Side-chain substitutions in a minibinder against Maker402

A phenylalanine on a helix of Maker402, a protein from Drosophila busckii, lay amid the hydrophobic surface covered by a 94-residue minibinder. All structures and outcomes here were computed, not measured: each effect on binding came from a computational score for the interface.

The target sequence was MLLIMEYAENGSLDAYIHTSGLVLKFENLLNLMRQCVKGLAYLHGREPKMMHRDVKPANVLLTSNYRKLKICDFGLVKSIASKNTENIGSAAYTAPEIYNTNRYDEKCDVYSFGIMLWEVMSQRKPFENWVPFNIMYHVLMQKKRPDINAIDGDDIKTIITRCWEHDPNRRPSMKDLEL

The starting binder was MIKKELEQKFNADDKDKKLIVKAKKYDDDSIDAEVELKGDFTVEEYKELMKKVKENLEKLEELAKELGVDGEELGGYMTVRALARLQEGIKKLQ

Backbone model:
């Protein structure tokens, strides 16, 4: 067990952006997202290649007075993936190609990051109040995405829309985003 | 080791042609879902199965609940995977 869960005294990114009541400065949110990119790029660059497989704000933990984050380790992802078949919230972050294959590549994490970036920067829940089947169906069959007009800033919009491209080969890598 | 395995079958008019949705729960409480097609299908048979799968979302949700998990999440997942597999079949024939 890699980490009895490194103690993350500031809770999850999900709680921070939706329920904390704290002032959320734009530059702090961007800095946290840059740290996510670095963490995911590190995982994707491992030999053998590692993938998180359940990227979402609830799996991103905060420390150092909300200035630093840690993404759950790969081992916890397997455990969370087992629970994830029980986890109601994963539909919003699931890349559409997962429904067509039994195999994941790291571009599924890029898609999930795009949804998470949208969620963090808009402070809205993706597909709020949708039942899981409707999310999955519309994302896969009709290429539905969260409302990009909830985002201020063309650069951020561009990053989000590239990350959540339907075709995984059209998504940037995490290394691309890090640079 | 598999602790519990459940399945739901959907047949085309030809009873030897079917879609099988399997859900497996292992001793560590992990869940695996699998979709299998048996037979060679026409476009019309694929469309017939897609209709049956959509109309029976509740059956797949109930199957998920029997494994002791959230029926909407796993049931929705199984349903969409089944629909995606059938749509893939149609595309290969066009």
């Amino acid at each position: 067990m890699l980490l009895i869960m490194e103690y993350a005294e500031n809770g999850s990114l999900d709680a921070y952006i939706h329920t904390s009541g704290l002032v959320l400065k734009f530059e702090n949110l961007l800095n946290l997202m840059r740290q996510c990119v670095k963490g995911l790029a590190y995982l994707h660059g491992r030999e053998p290649k590692m993938m998180h497989r359940d990227v979402k704000p609830a799996n991103v933990l905060l420390t150092s007075n909300y200035r630093k984050l840690k993404i759950c380790d790969f081992g916890l992802v397997k455990s969370i993936a087992s629970k994830n078949t029980e986890n109601i919230g994963s539909a919003a972050y699931t890349a559409p190609e997962i429904y067509n294959t039994n195999r994941y590549d790291e571009k599924c994490d890029v898609y999930s990051f795009g949804i998470m970036l949208w969620e963090v920067m808009s402070q809205r829940k993706p597909f709020e109040n949708w039942v899981p089947f409707n999310i999955m169906y519309h994302v896969l069959m009709q290429k539905k995405r969260p409302d990009i007009n909830a985002i201020d800033g063309d650069d951020i919009k561009t990053i989000i829309t590239r990350c959540w491209e339907h075709d995984p080969n059209r998504r940037p890598s995490m290394k691309d985003l890090e640079l | 080791m598999i602790k519990k395995e459940l399945e739901q079958k959907f047949n085309a008019d030809d009873k030897d042609k079917k879609l099988i949705v399997k859900a497996k729960k292992y001793d560590d409480d992990s869940i695996d879902a699998e979709v299998e097609l048996k037979g060679d299908f026409t476009v019309e048979e694929y469309k017939e199965l897609m209709k049956k799968v959509k109309e029976n979302l509740e059956k797949l949700e109930e199957l998920a609940k029997e494994l002791g998990v959230d029926g909407e999440e796993l049931g929705g997942y199984m349903t969409v995977r089944a629909l995606a597999r059938l749509q893939e079949g149609i595309k290969k024939l066009q």

That phenylalanine, Phe133, shared its helix with Pro132, Met136, Tyr137 and Met141, and Tyr99 lay on another target helix nearby. The binder met this surface mainly through its third helix, including Tyr77, Thr79, Val80, Arg81 and Leu83, joined by Lys54 and Leu57 from the first and second helices. Substitutions are given in binder numbering, and each mutant was compared with the baseline, the best design up to that point.

Ile31Val scored above the starting design and became the baseline. Ile31, on the binder's third strand, had only grazed the target's Thr85, and the shorter valine made no lasting contact. The contacts offered no clear reason for the gain.

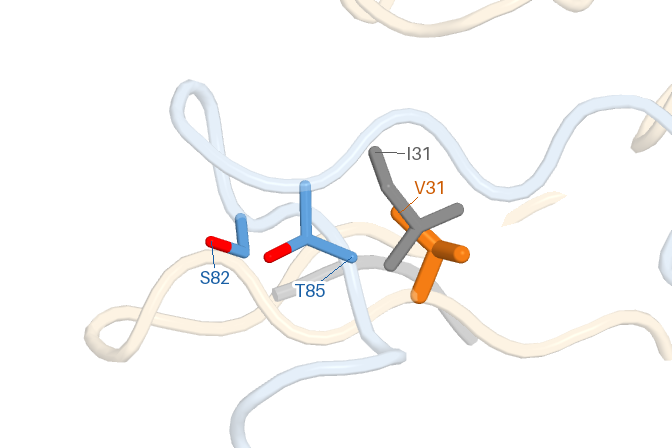
Ile31Val near the target's Ser82 and Thr85, with the old side chain in gray, the new one in orange and target residues in blue. The close-ups each come from a single predicted structure, whose polar contacts are dashed; the text goes by what most predictions agree on, which may be fewer bonds.

Arg81Tyr was predicted to bind far more weakly and was discarded. The arginine had rested against the target's Tyr99 and hydrogen-bonded to its backbone and to Asn102, whereas the mutant could not be placed reliably. A rigid ring probably could not replace a long, flexible hydrogen-bond donor.

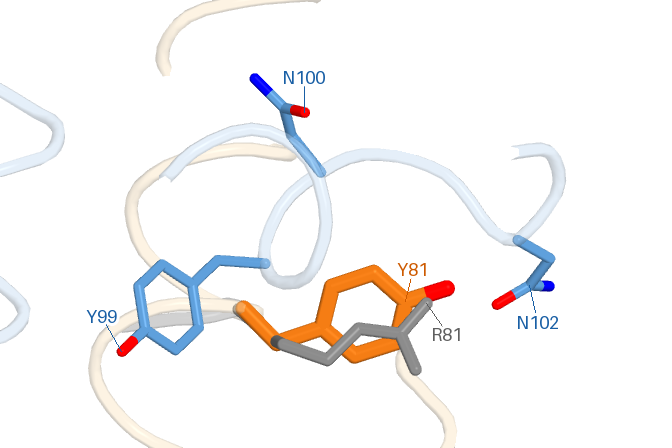
Arg81Tyr, overlaid on the earlier design's pose, with the target's Tyr99, Asn100 and Asn102.

Leu74Tyr was superior by the score and was carried forward. Neither side chain at this third-helix position held a steady contact with the target, although the binder's Gln87 now packed against the target's Met141. Any benefit at this stage was presumably indirect.

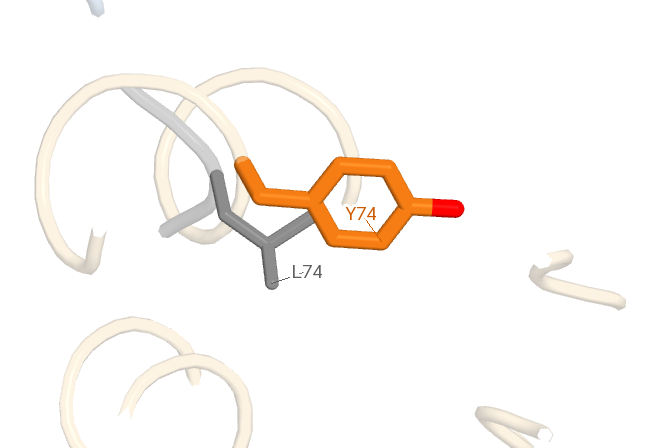
Leu74Tyr, with no target residue close enough to be drawn.

Leu57Phe scored far below the baseline. The leucine had packed against the target's Phe133, and phenylalanine lost that contact, though the binder's Arg81 gained a hydrogen bond to the target's Tyr99 backbone. A branched aliphatic group apparently fitted here better than a larger, flat ring.

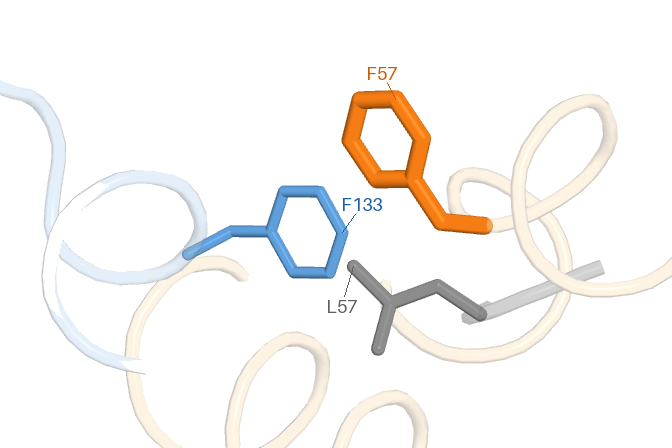
Leu57Phe beside the target's Phe133.

Thr79Ile was expected to hurt binding greatly. Like threonine, isoleucine touched the target's Phe133, and the binder's Ser30 newly reached the target's Lys83. However, the binder's Glu72, Tyr77 and Leu83 lost their packing on Pro132, Met136 and Phe133, respectively. The extra bulk may have unseated the third helix.

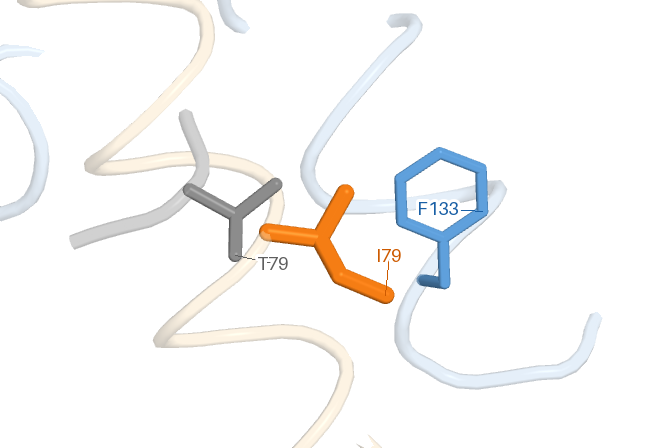
Thr79Ile beside the target's Phe133.

With Leu83Asn, the design was far inferior by the score. Leucine had lain against the target's Phe133 and Tyr137, but asparagine only brushed Tyr137 and Met141, and the binder's Ala84 came away from the target's Asn100. A polar amide was probably a poor substitute for hydrocarbon against these rings.

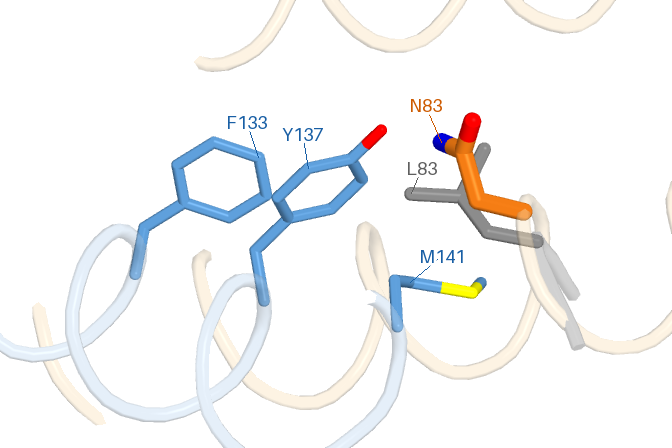
Leu83Asn with the target's Phe133, Tyr137 and Met141.

Glu72Trp also scored far below the baseline. Tryptophan kept the glutamate's packing on the target's Pro132 and added Val131, so lost contacts could not explain the result. Covering more of the target did not in itself raise the score.

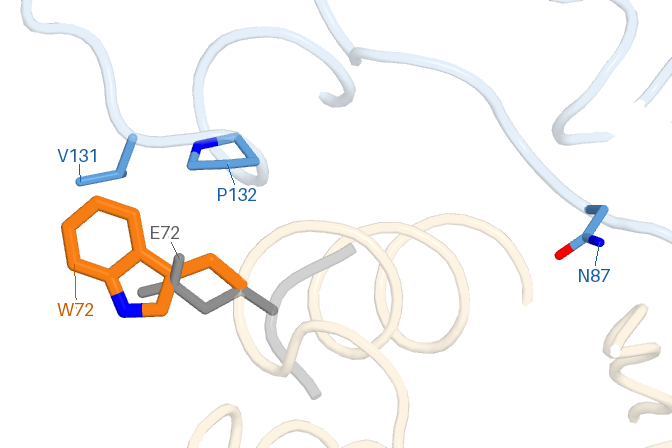
Glu72Trp with the target's Asn87, Val131 and Pro132.

Glu73Asp left the score essentially unchanged and was not adopted. Glutamate had hydrogen-bonded to the backbone of the target's Ala91, while the shorter aspartate merely skimmed Ile88, Pro132 and Met136. That bond therefore seemed to contribute little.

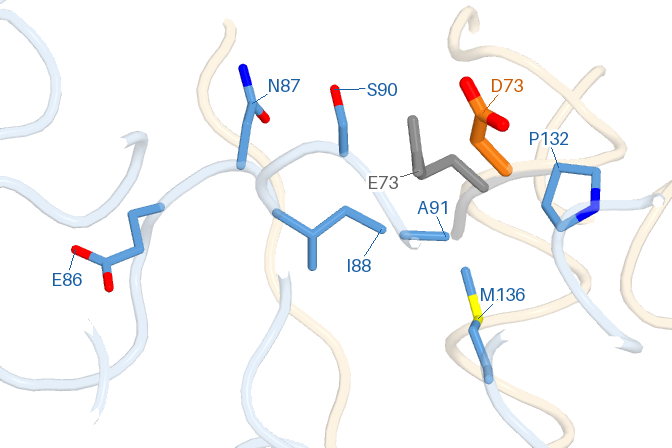
Glu73Asp with nearby target residues, including Ile88, Ala91, Pro132 and Met136.

Leu57Phe/Gly76Asn was predicted to bind much more weakly. In the baseline, Leu57 packed on the target's Phe133, and Gly76 lightly touched Phe133 and Met136. The double mutant had no dependable binding arrangement. Because Leu57Phe had already scored poorly alone, the asparagine's share could not be established.

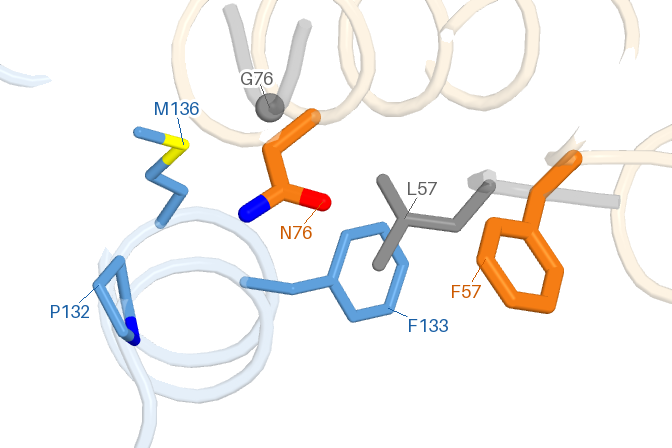
Leu57Phe/Gly76Asn with the target's Pro132, Phe133 and Met136.

Ala84Gln was markedly inferior by the score. Alanine had packed against the target's Asn100, and the longer glutamine lay against Leu140 instead. New contacts from the binder's Tyr74 to the target's Ile88, and from Arg81 to the Tyr99 backbone, did not compensate.

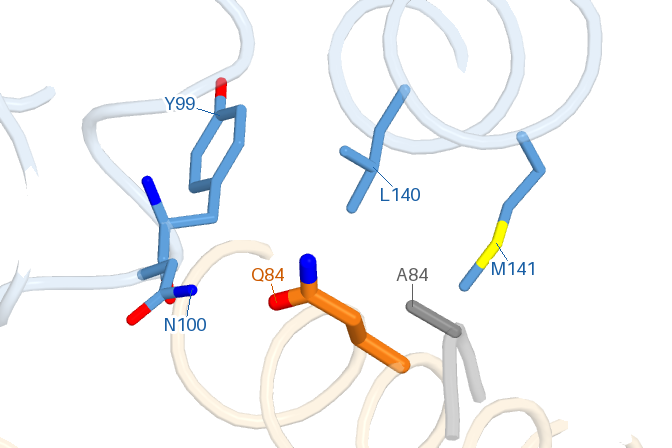
Ala84Gln with the target's Tyr99, Asn100, Leu140 and Met141.

Ala84Glu was likewise expected to hurt severely. In place of alanine's contact with the target's Asn100, the model gave no trustworthy placement of the binder. Since neutral glutamine had also fared badly, length or polarity seemed a likelier cause than charge alone.

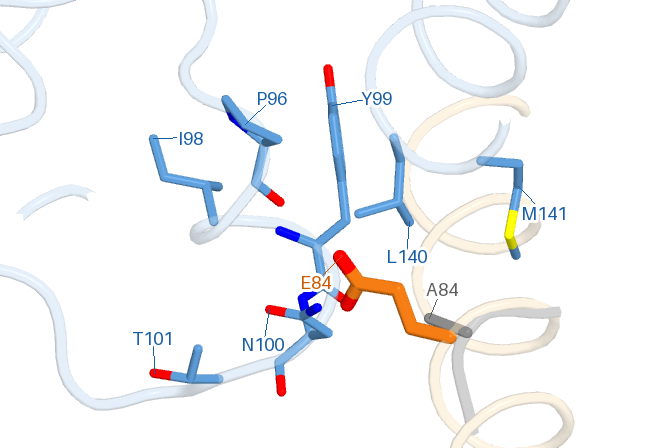
Ala84Glu, overlaid on the earlier design's pose, with target residues including Tyr99, Asn100 and Leu140.

Leu83Gly scored far below the baseline. It removed the side chain that had packed on the target's Phe133 and Tyr137, and the binder's position became uncertain. Glycine can also destabilize a helix, but the asparagine result pointed to lost hydrophobic packing as the common cause.

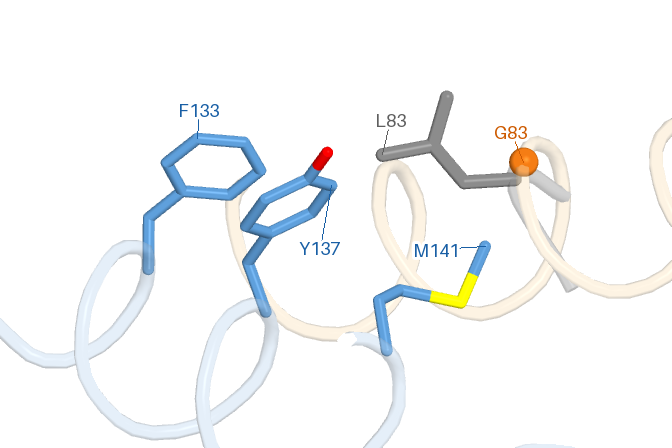
Leu83Gly with the target's Phe133, Tyr137 and Met141.

For Arg81His, predicted binding was much weaker. Histidine hydrogen-bonded to the backbone of the target's Tyr99 but lacked arginine's packing on that residue, and the binder's Gln87 lost touch with Met141. As with tyrosine, a ring seemed unable to reproduce arginine's reach and flexibility.

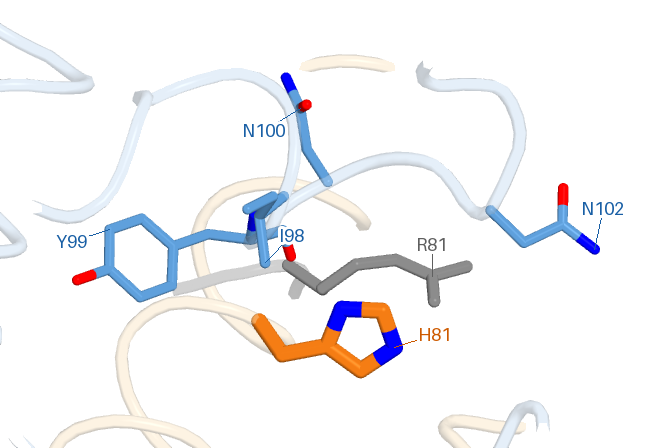
Arg81His with the target's Ile98, Tyr99, Asn100 and Asn102.

Lys54Glu/Gly76Ser was far inferior by the score. Lysine had packed on and hydrogen-bonded to the target's Tyr137, which glutamate scarcely reached. Where glycine had made only glancing contact, serine pressed on the target's Pro132, Phe133 and Met136 and bonded to the Phe133 backbone. The binder shifted, its Leu57 leaving Phe133 while its Tyr74 and Arg81 gained contacts. Either the lost lysine or crowding by serine could have been responsible.

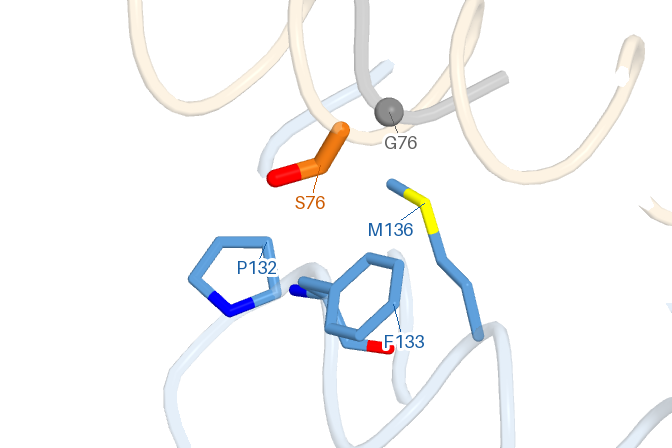
Gly76Ser, from the double mutant, with the target's Pro132, Phe133 and Met136.

Met50Phe/Glu88Lys was predicted to bind more tightly and became the baseline. Met50, in the first helix, had made no stable contact, whereas phenylalanine packed on the target's Met141, a commonly favorable pairing of ring and sulfur. Binder position 88 made no steady contact with either charge. Along a target loop, the binder's Tyr26 packed on Thr85, Ser30 hydrogen-bonded to it, and Tyr74 packed on Asn87. Neither substitution was tested alone, so the gain could not be assigned to either.

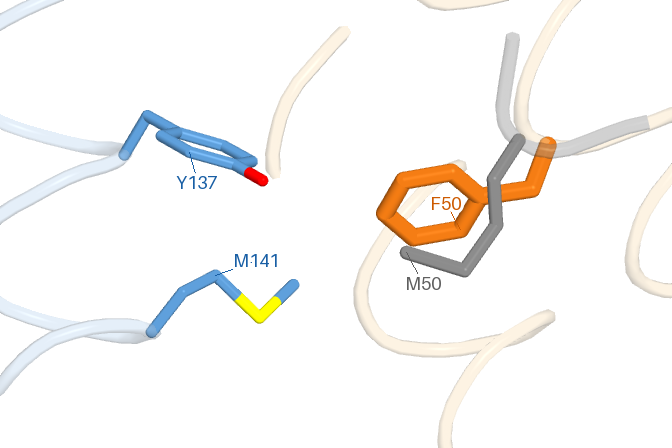
Met50Phe, from the double mutant, with the target's Tyr137 and Met141.

Glu72Lys scored about level with the baseline and was not retained. Lysine packed on the target's Pro132 as glutamate had, although the binder's new contacts with Thr85 and Asn87 disappeared. Set beside the tryptophan result, this suggested that a slender, flexible polar side chain mattered more here than the sign of its charge.

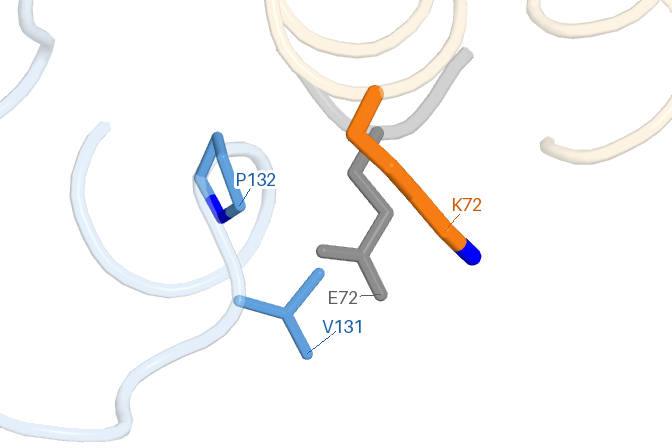
Glu72Lys with the target's Val131 and Pro132.

The best design overall combined Ile31Val, Met50Phe, Leu74Tyr and Glu88Lys. It scored far above the starting binder, and its interface was predicted with confidence.

Its sequence was MIKKELEQKFNADDKDKKLIVKAKKYDDDSVDAEVELKGDFTVEEYKELFKKVKENLEKLEELAKELGVDGEEYGGYMTVRALARLQKGIKKLQ

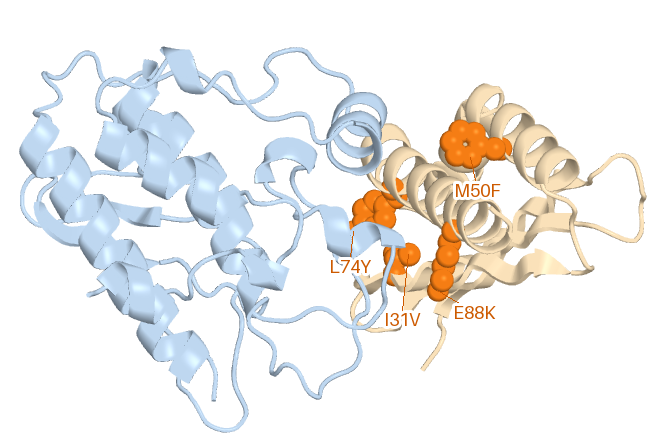
The final complex, with the target in pale blue, the binder in pale orange and the side chains that differ from the start as orange spheres.

In this model the binder also lay along the target loop running from Lys83 to Ile88. The binder's Val31 made a backbone hydrogen bond with Glu86, its Asp32 formed a salt bridge with Lys83, and its Tyr74 packed on Asn87 and Ile88 and bonded to the Ile88 backbone.

Taken together, the predictions favored a closely fitted hydrophobic center on the target's Phe133 and Tyr137, made from the binder's Leu57 and Leu83 and the compact Thr79. The binder's Tyr77 and Val80 also covered the target's Tyr99 and Met136, but were never varied. Around this center, the preferred binder had a long, flexible arginine at 81 against Tyr99, a small alanine at 84 against Asn100, and a flexible polar residue of either charge at 72. Lys54 and Gly76 were best left in place, and Phe50 was favored along with Lys88, though the evidence for these came only from double mutants. The changes to avoid were added bulk at 57, 72, 79 or 84, a ring at 81, and loss of the hydrophobic side chain at 83. The predicted gains all came from binder positions that had made little or no contact with the target, while the central packing was preserved.